The target is a Fido domain-containing protein from unclassified Candidatus Micrarchaeota.

Target sequence: MFNYLSKEAVIEINRIITAQYNQPHVAIAEANLEHLLESVKHYGENIADEEEKLLKKAAFLLYHLAFDAHAFVDGNKRTALSTTQAFLSLNSYSISVGIGEGETMARFIKETAEGKQSINSICRWLKSVSGKV

Starting minibinder: DDDDDDNARLIRILKRLARRAARQAAKAKNQEEFIDRINTVGLALLIAIEELAPEDEKRRRRRQLRRMARLAKKHASIDIKELYEEYLDIFDD

Co-folded model of the target and the binder:
Amino acid sequence: MFNYLSKEAVIEINRIITAQYNQPHVAIAEANLEHLLESVKHYGENIADEEEKLLKKAAFLLYHLAFDAHAFVDGNKRTALSTTQAFLSLNSYSISVGIGEGETMARFIKETAEGKQSINSICRWLKSVSGKV
Amino acid sequence: DDDDDDNARLIRILKRLARRAARQAAKAKNQEEFIDRINTVGLALLIAIEELAPEDEKRRRRRQLRRMARLAKKHASIDIKELYEEYLDIFDD
């Protein structure tokens, strides 16, 4: 059984991130966020391999937070990435990106927010950059 | 309980990872990159620790998050070295 994030945790991540960039912290679609976090619990449950199941759930979460949930006025990309890292960490995984790899990660997240990366491609990326802790 | 022991082990691991993340972020070329890295990993690890922590420890974790939020507001007014030292101090609790 995996651990899942509360809505309050995601809102707190956005609060801290937006404060840093002098952006308004405005949650405009808390119902959408709540629905998404419930959907993560069901997404991928028919997958037998536990690691693949976790990474598919993380990819689903990242995809929707970055691209189309529109949970916040500002900071959706950064919130999506930090939220995905938090979800993985709750389940004993962590994204391990070296300093030289930060540009590649930023570009991938930008493409995700533009709808140019599928959930499957995000899952492959997470598999390549994540490890069990 | 085995579940409580597993969470405590994971919290200790996540605390070490958060300190490591701050050290890696300190190698950033500028303040914007430092803050992006610390928010991507360090903040995420603190939130995960908060979600896993037993109720009697959540007050300590909330204090860490409040301190981190204050540092996020300060970043334009101080340099990377000061930011790094203050973030390490948060994670040493």

All structures and binding effects here come from computation rather than measurement.

The first candidate carried L43Q, replacing a leucine in the binder's second helix that rested against the target's Ile13, Ile16 and Ile17. It was predicted to be a far weaker binder than the starting design. No reliable pose emerged, probably because a polar amide is a poor partner for a patch of isoleucines.

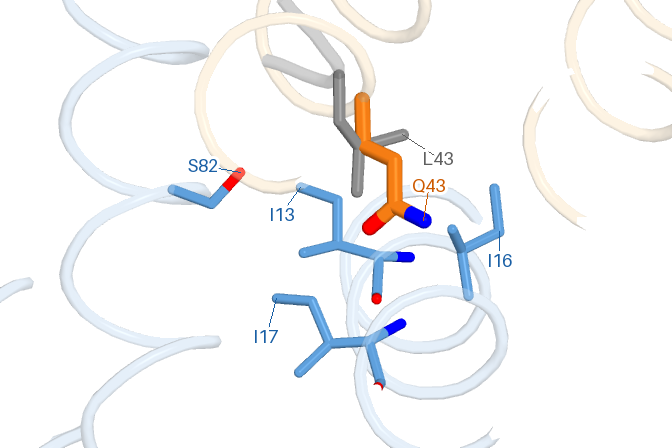
L43Q overlaid on the earlier pose, with the old side chain gray, the new one orange, and target Ile13, Ile16 and Ile17 blue. Dashes in these pictures mark polar contacts in a single prediction; some don't hold up in repeat predictions, and the text doesn't count them.

Q24E changed a first-helix glutamine that only grazed target Ile99. The mutation appeared favorable to predicted binding, and this candidate became the running best. Glu24 lay against target Val97, while target Gln20 traded its hydrogen bond with binder Asn39 for bonds with Glu32 and Asp36. The gain may have come from this adjusted fit more than from the new charge itself.

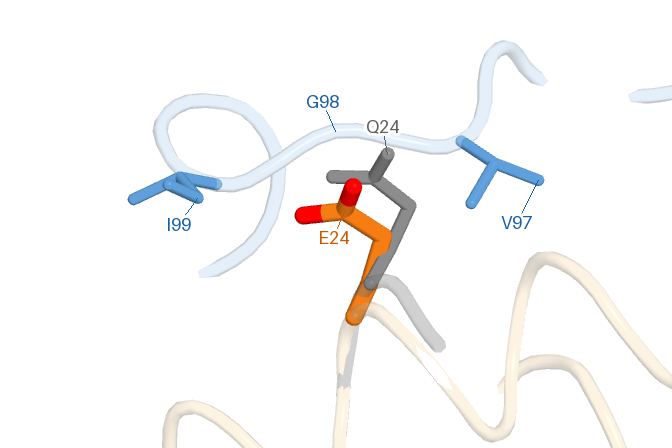
Q24E beside target Val97, Gly98 and Ile99.

A48P put proline into the second helix, where alanine had nestled against target Ser89 and Leu90. It rendered the binder far less potent in the prediction. The complex could not be modelled with confidence; proline lacks the backbone NH that bonds helical turns together, and may have distorted this stretch.

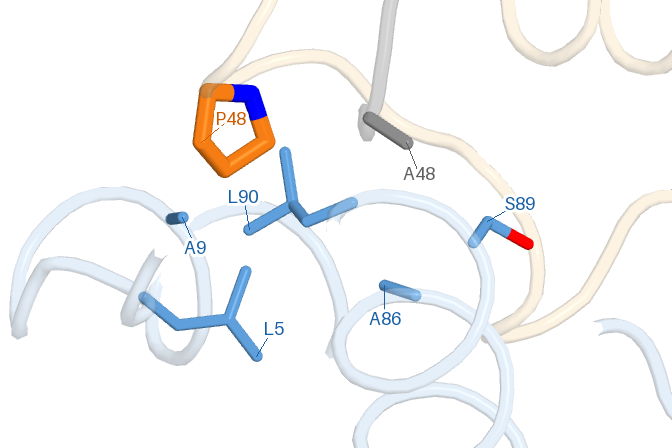
A48P overlaid on the earlier pose, near target Ala86, Ser89 and Leu90.

L14F/T40V/E51N altered the first helix's Leu14, which touched target Ser89, and the second helix's Thr40 and Glu51. The threonine met target Leu81, while the glutamate hydrogen-bonded to target Ser6 and leaned on Ala9 and Leu90. Built from the running best, this candidate was predicted to be much the weaker binder. Phe14 still reached Ser89, but Val40 and Asn51 made only glancing contacts, and binder Ala48 lost its packing. Asparagine may be too short to reach Ser6, though its effect was not isolated.

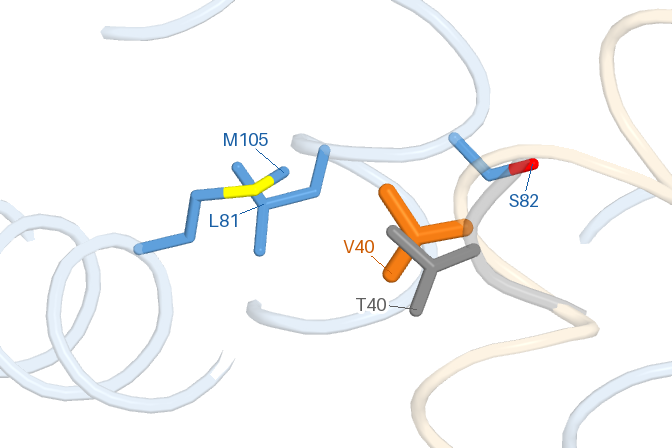
T40V among target Leu81, Ser82 and Met105.

T40I/I47V/A48M ran along the second helix, where Thr40 met target Leu81, Ile47 met target Glu12 and Ile13, and Ala48 met target Ser89 and Leu90. The combination seemed strongly unfavorable to computed binding. It gave no dependable pose. A long methionine crowding the space of an alanine is one plausible cause.

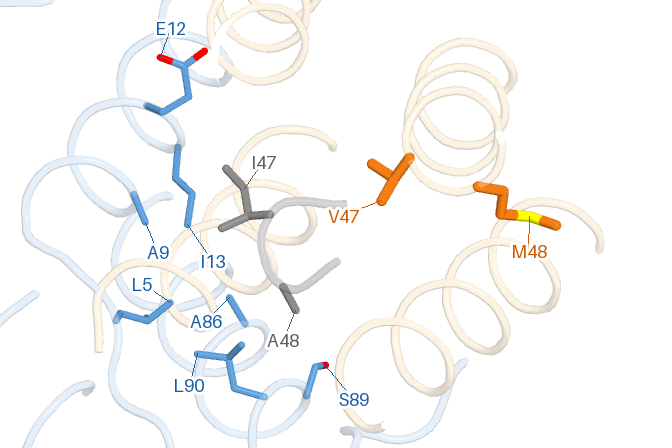
A48M and I47V overlaid on the earlier pose, near target Glu12, Ile13, Ser89 and Leu90.

T40I was then tried alone, swapping the threonine against target Leu81 for a larger, nonpolar side chain. It lowered the binder's predicted potency. Ile40 touched the same leucine, so the contacts do not explain the loss.

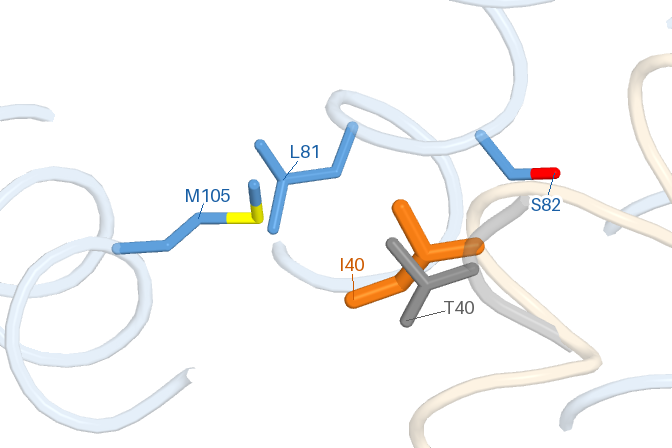
T40I with target Leu81, Ser82 and Met105.

K27Y/I35R/M68A placed a mutation in each helix. Binder Ile35 had rested on target Gln20, while Lys27 and Met68 only brushed target Ile99 and Ile16, respectively. The resulting candidate was a far weaker binder by prediction. None of the new residues held a steady contact, and the hydrogen bonds linking binder Glu32 and Asp36 to the target's Gln20 and Tyr21 region disappeared. Arginine may have unsettled that end of the second helix, although the other mutations could share the blame.

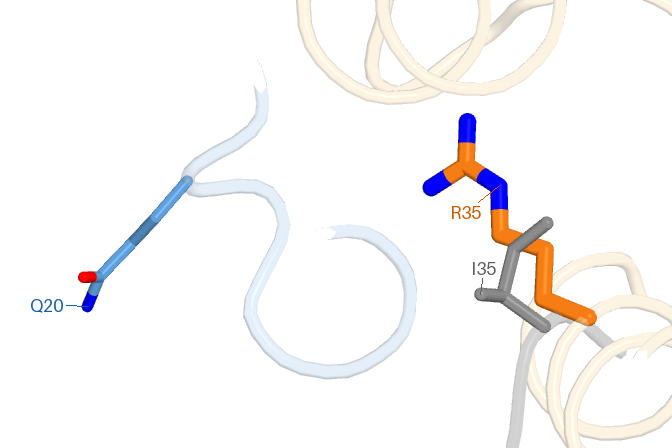
I35R near target Gln20.

I13K/T40I/A44P changed the binder's first-helix Ile13, which touched target Val133, along with Thr40 on target Leu81 and the second helix's Ala44 on target Ser82, Gln85 and Ala86. Together they appeared favorable to predicted binding, and all three joined Q24E in the running best. Lys13 and Pro44 kept their predecessors' partners, Ile40 reached target Arg78 as well as Leu81, and binder Val41 picked up target Val97, though Leu43 let go of target Ile17.

Since T40I alone had hurt, the benefit presumably depended on one or both of its companions. Proline's compact ring may have filled this spot well or shifted the helix enough to suit Ile40.

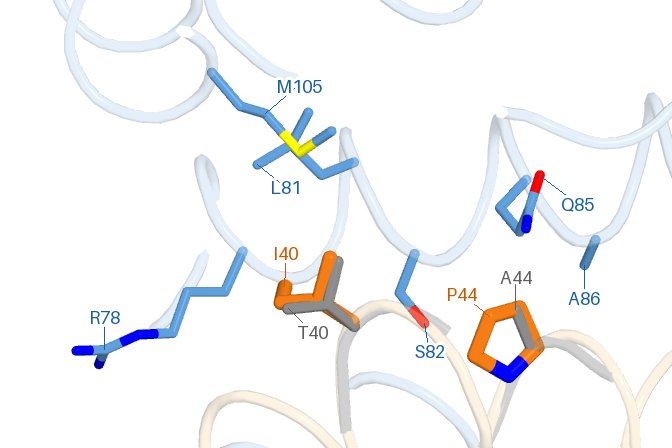
T40I and A44P with target Arg78, Leu81, Ser82, Gln85 and Ala86.

L43V/I47L/L65A reshaped a nonpolar cluster: Leu43 on target Ile13 and Ile16, Ile47 on target Glu12, Ile13 and Ala86, and the third helix's Leu65 on target Glu12 and Ile16. The mutations left the binder less potent as modelled. Val43 kept only Ile16, Ala65 kept only Glu12, and Leu47 exchanged Ala86 for target Ala9. The shorter side chains probably covered the isoleucines less well, and binder Arg66 also came near the like-charged target Arg15.

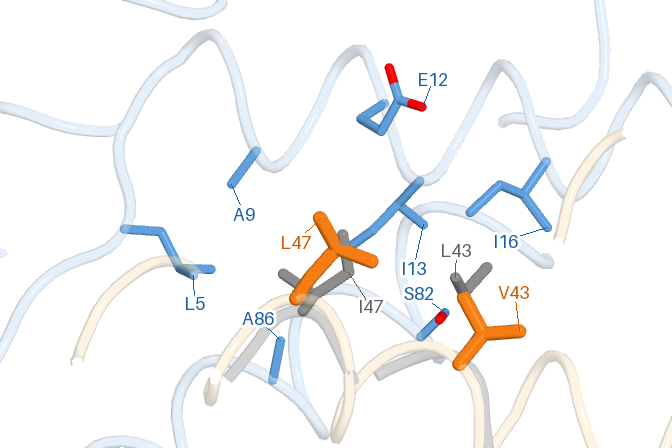
I47L and L43V facing target Ala9, Glu12, Ile13 and Ile16.

L14F/A48G/H75F replaced Leu14 on target Ser89, Ala48 on target Ser89 and Leu90, and the third helix's His75 on target Gln20. This candidate was predicted to bind far more weakly than the running best. Both phenylalanines stayed in contact, but Gly48 hardly reached Leu90, and binder Glu32 and Asp36 lost their hydrogen bonds to Gln20. Glycine removes a packing methyl group and tends to loosen helices, which may account for part of the drop.

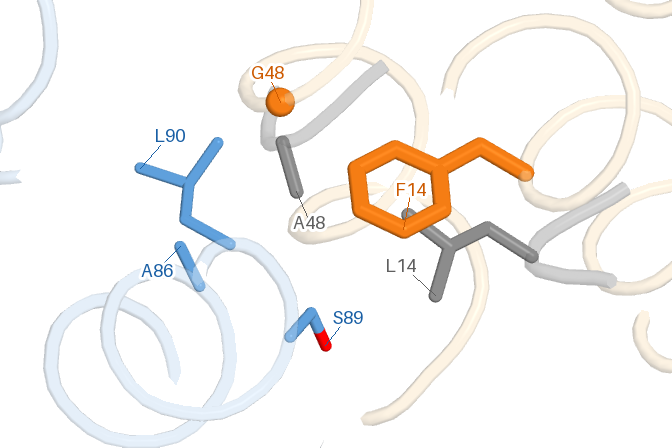
L14F and A48G near target Ala86, Ser89 and Leu90.

K73Q took the charge off a third-helix lysine lying against target Ala19. It seemed inconsequential for computed binding and was not kept. Gln73 touched the same alanine, suggesting that this contact needs no positive charge.

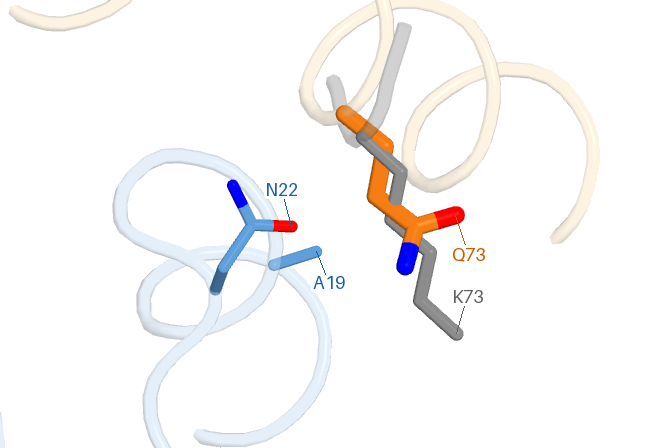
K73Q beside target Ala19 and Asn22.

L14F by itself enlarged the binder residue against target Ser89. It made the binder less potent in the prediction. Phe14 retained that contact, but binder Leu10 came away from target Ser92, and Val41 from target Val97. The rigid ring may have nudged the binder out of place, and could have contributed to the earlier losses in candidates that carried it.

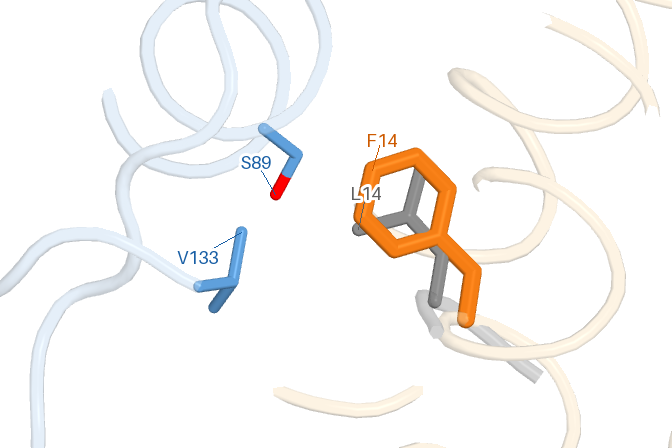
L14F with target Ser89 and Val133.

L45K/L52N/A72L changed two second-helix leucines, Leu45 skimming target Gln85 and Ser89 and Leu52 resting on target Leu90, plus the third helix's Ala72 on target Gln20. The candidate came out as a much weaker predicted binder. With no trustworthy pose, the cause is uncertain: polar replacements for the leucines and extra bulk at position 72 could each have disturbed the interface or the binder's own fold.

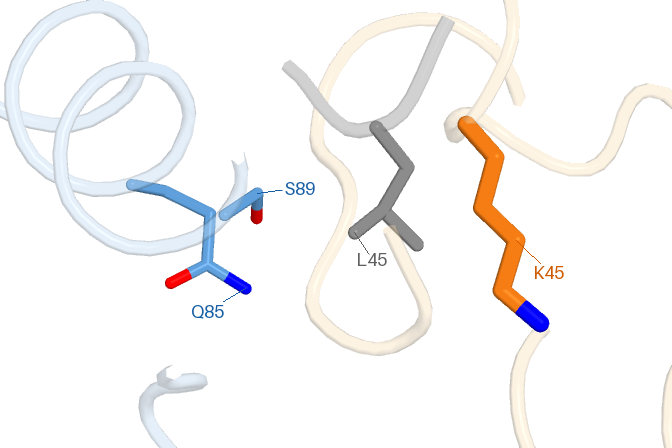
L45K near target Gln85 and Ser89.

E32R reversed the charge of a second-helix residue joined to target Gln20 by a backbone hydrogen bond. It appeared to matter little for predicted binding, and the running best stood. Arg32 preserved the bond while sitting near the positive target Arg78, a repulsion that a flexible side chain may be able to soften.

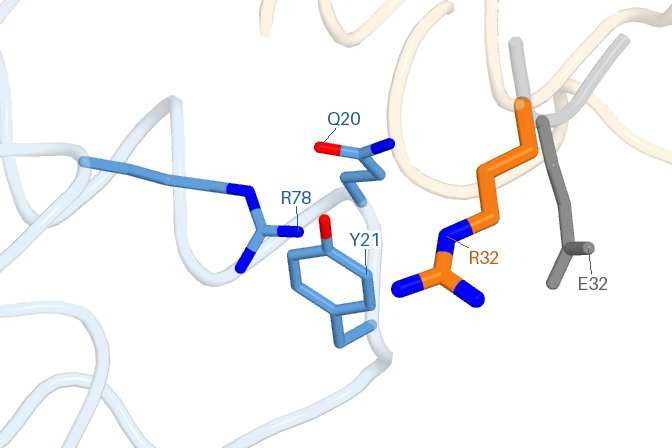
E32R with target Gln20, Tyr21 and Arg78.

E24D/D36V/L43P altered Glu24, by now without a steady target contact, Asp36, which hydrogen-bonded to target Gln20 and Tyr21 and formed a salt bridge with Arg78, and Leu43 on target Ile13 and Ile16. It sharply reduced the binder's modelled potency. Neither Asp24 nor Val36 engaged the target consistently, and Pro43 kept only Ile16. Proline in place of a well-packed leucine is a likely culprit, though the lost polar bonds may also have counted.

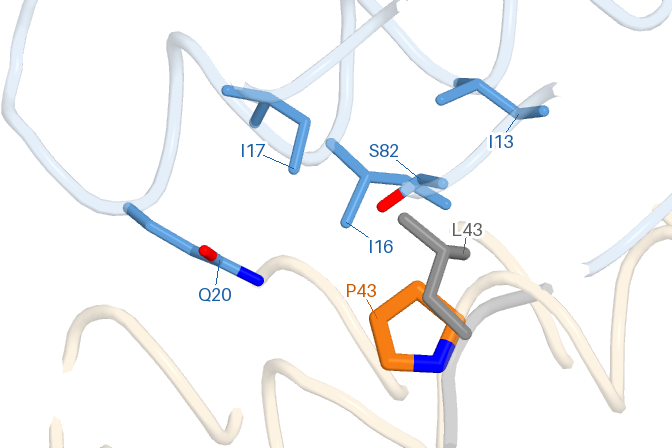
L43P facing target Ile13, Ile16 and Ile17.

K73R exchanged the lysine on target Ala19 for another positive residue. The candidate was predicted to be neither stronger nor weaker than the running best, so lysine stayed. Arg73 held the same contact, although binder Val41 slipped off target Val97. As with glutamine, a long side chain seemed to be enough here.

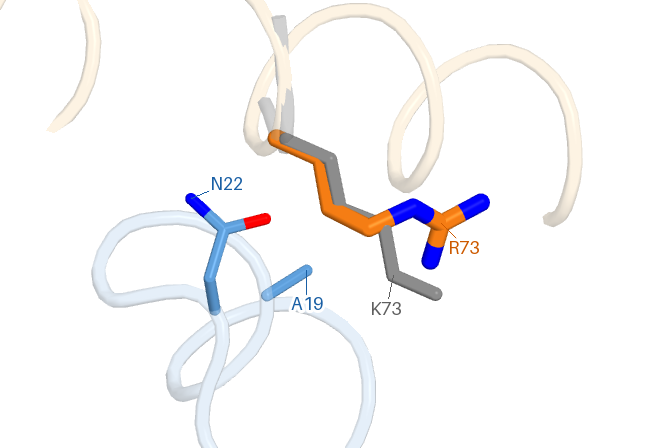
K73R beside target Ala19 and Asn22.

L10A/I40T/H75A trimmed the first helix's Leu10 on target Ser92, Ile40 on target Arg78 and Leu81, and His75 on target Gln20. The set appeared unfavorable to predicted binding. Both alanines lost touch with the target, while Thr40 kept Leu81 and added a backbone hydrogen bond to target Gln85. Other new hydrogen bonds apparently failed to make up for the lost packing and for broken bonds from binder Glu32 and Asp36 to Gln20.

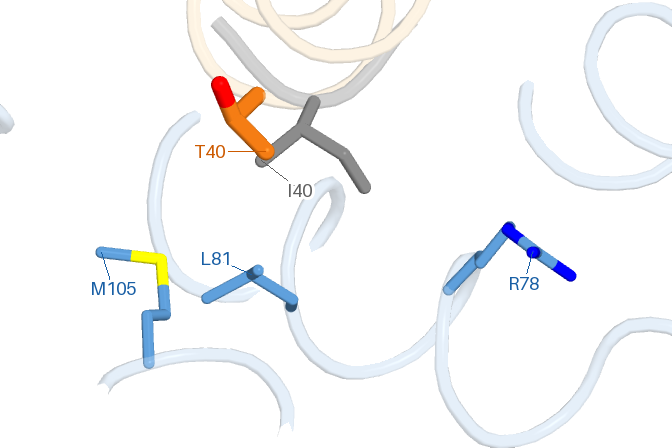
I40T among target Arg78, Leu81 and Met105.

D36V/L45V/A69I replaced Asp36, the polar partner of target Gln20, Tyr21 and Arg78, along with Leu45, loosely against target Gln85 and Ser89, and the third helix's Ala69 on target Ile16. It left predicted potency about the same and was not carried forward. Val36 merely grazed Tyr21, while Ile69 spanned target Arg15 and Ile16. Either the aspartate's bonds mattered less than they appeared to, or gains elsewhere offset their loss.

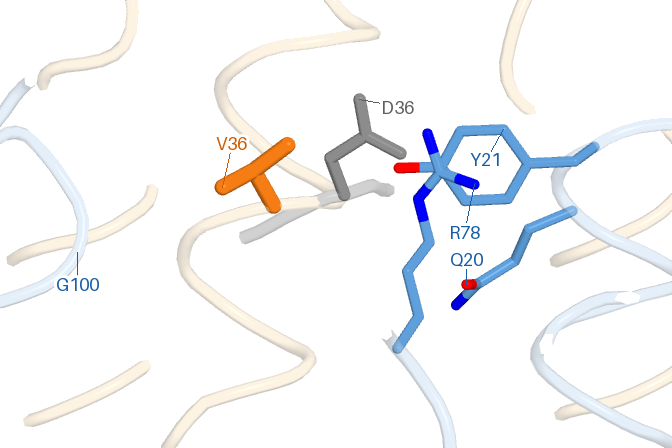
D36V near target Gln20, Tyr21 and Arg78.

L65F introduced an aromatic ring where the binder's leucine lay on target Glu12 and Ile16. This candidate was computed to bind about as well as the running best, which stayed unchanged. Phe65 touched the same residues, suggesting room for a ring but little reward for it.

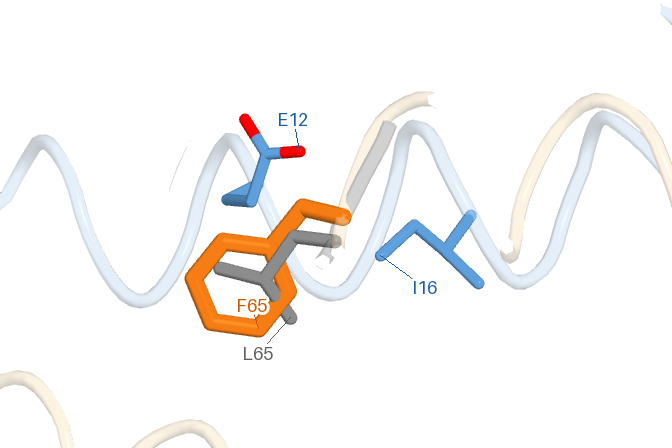
L65F against target Glu12 and Ile16.

The best design overall carried I13K/Q24E/T40I/A44P. It was predicted to bind far better than the start, with a confidently modelled interface.

Final sequence: DDDDDDNARLIRKLKRLARRAAREAAKAKNQEEFIDRINIVGLPLLIAIEELAPEDEKRRRRRQLRRMARLAKKHASIDIKELYEEYLDIFDD

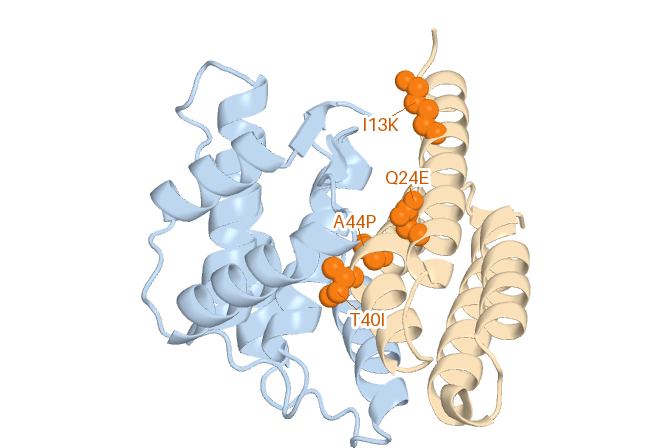
The final complex, with the target pale blue, the binder pale orange, and the side chains of I13K/Q24E/T40I/A44P as orange spheres.

Against this target, the predictions favor a closely fitted, mostly nonpolar face on the binder's second helix. Leu43 and Ile47 cover the target's Ile13 and Ile16 patch, with Leu65 and Ala69 helping from the third helix, while a small Ala48 and Leu52 meet target Leu90. Compact Pro44 sits against target Ser82, Gln85 and Ala86, and Ile40 against Arg78 and Leu81, but these were favored only as a set with Lys13. In the first helix, the predictions prefer glutamate to glutamine at position 24 and leucine to phenylalanine at 14.

Polar contacts flank that face, with binder Glu51 reaching target Ser6, and binder Glu32 and Asp36 holding target Gln20 alongside nonpolar Ile35. Most candidates that lost these bonds fared worse, although Asp36 was replaceable in one combination. Binder positions 32, 65 and 73 tolerated the single mutations tried. The changes to avoid are a polar residue at 43 and proline at 48, and more tentatively any shortening of Leu43 or resizing of Ala48, since every candidate that altered either position lost predicted affinity.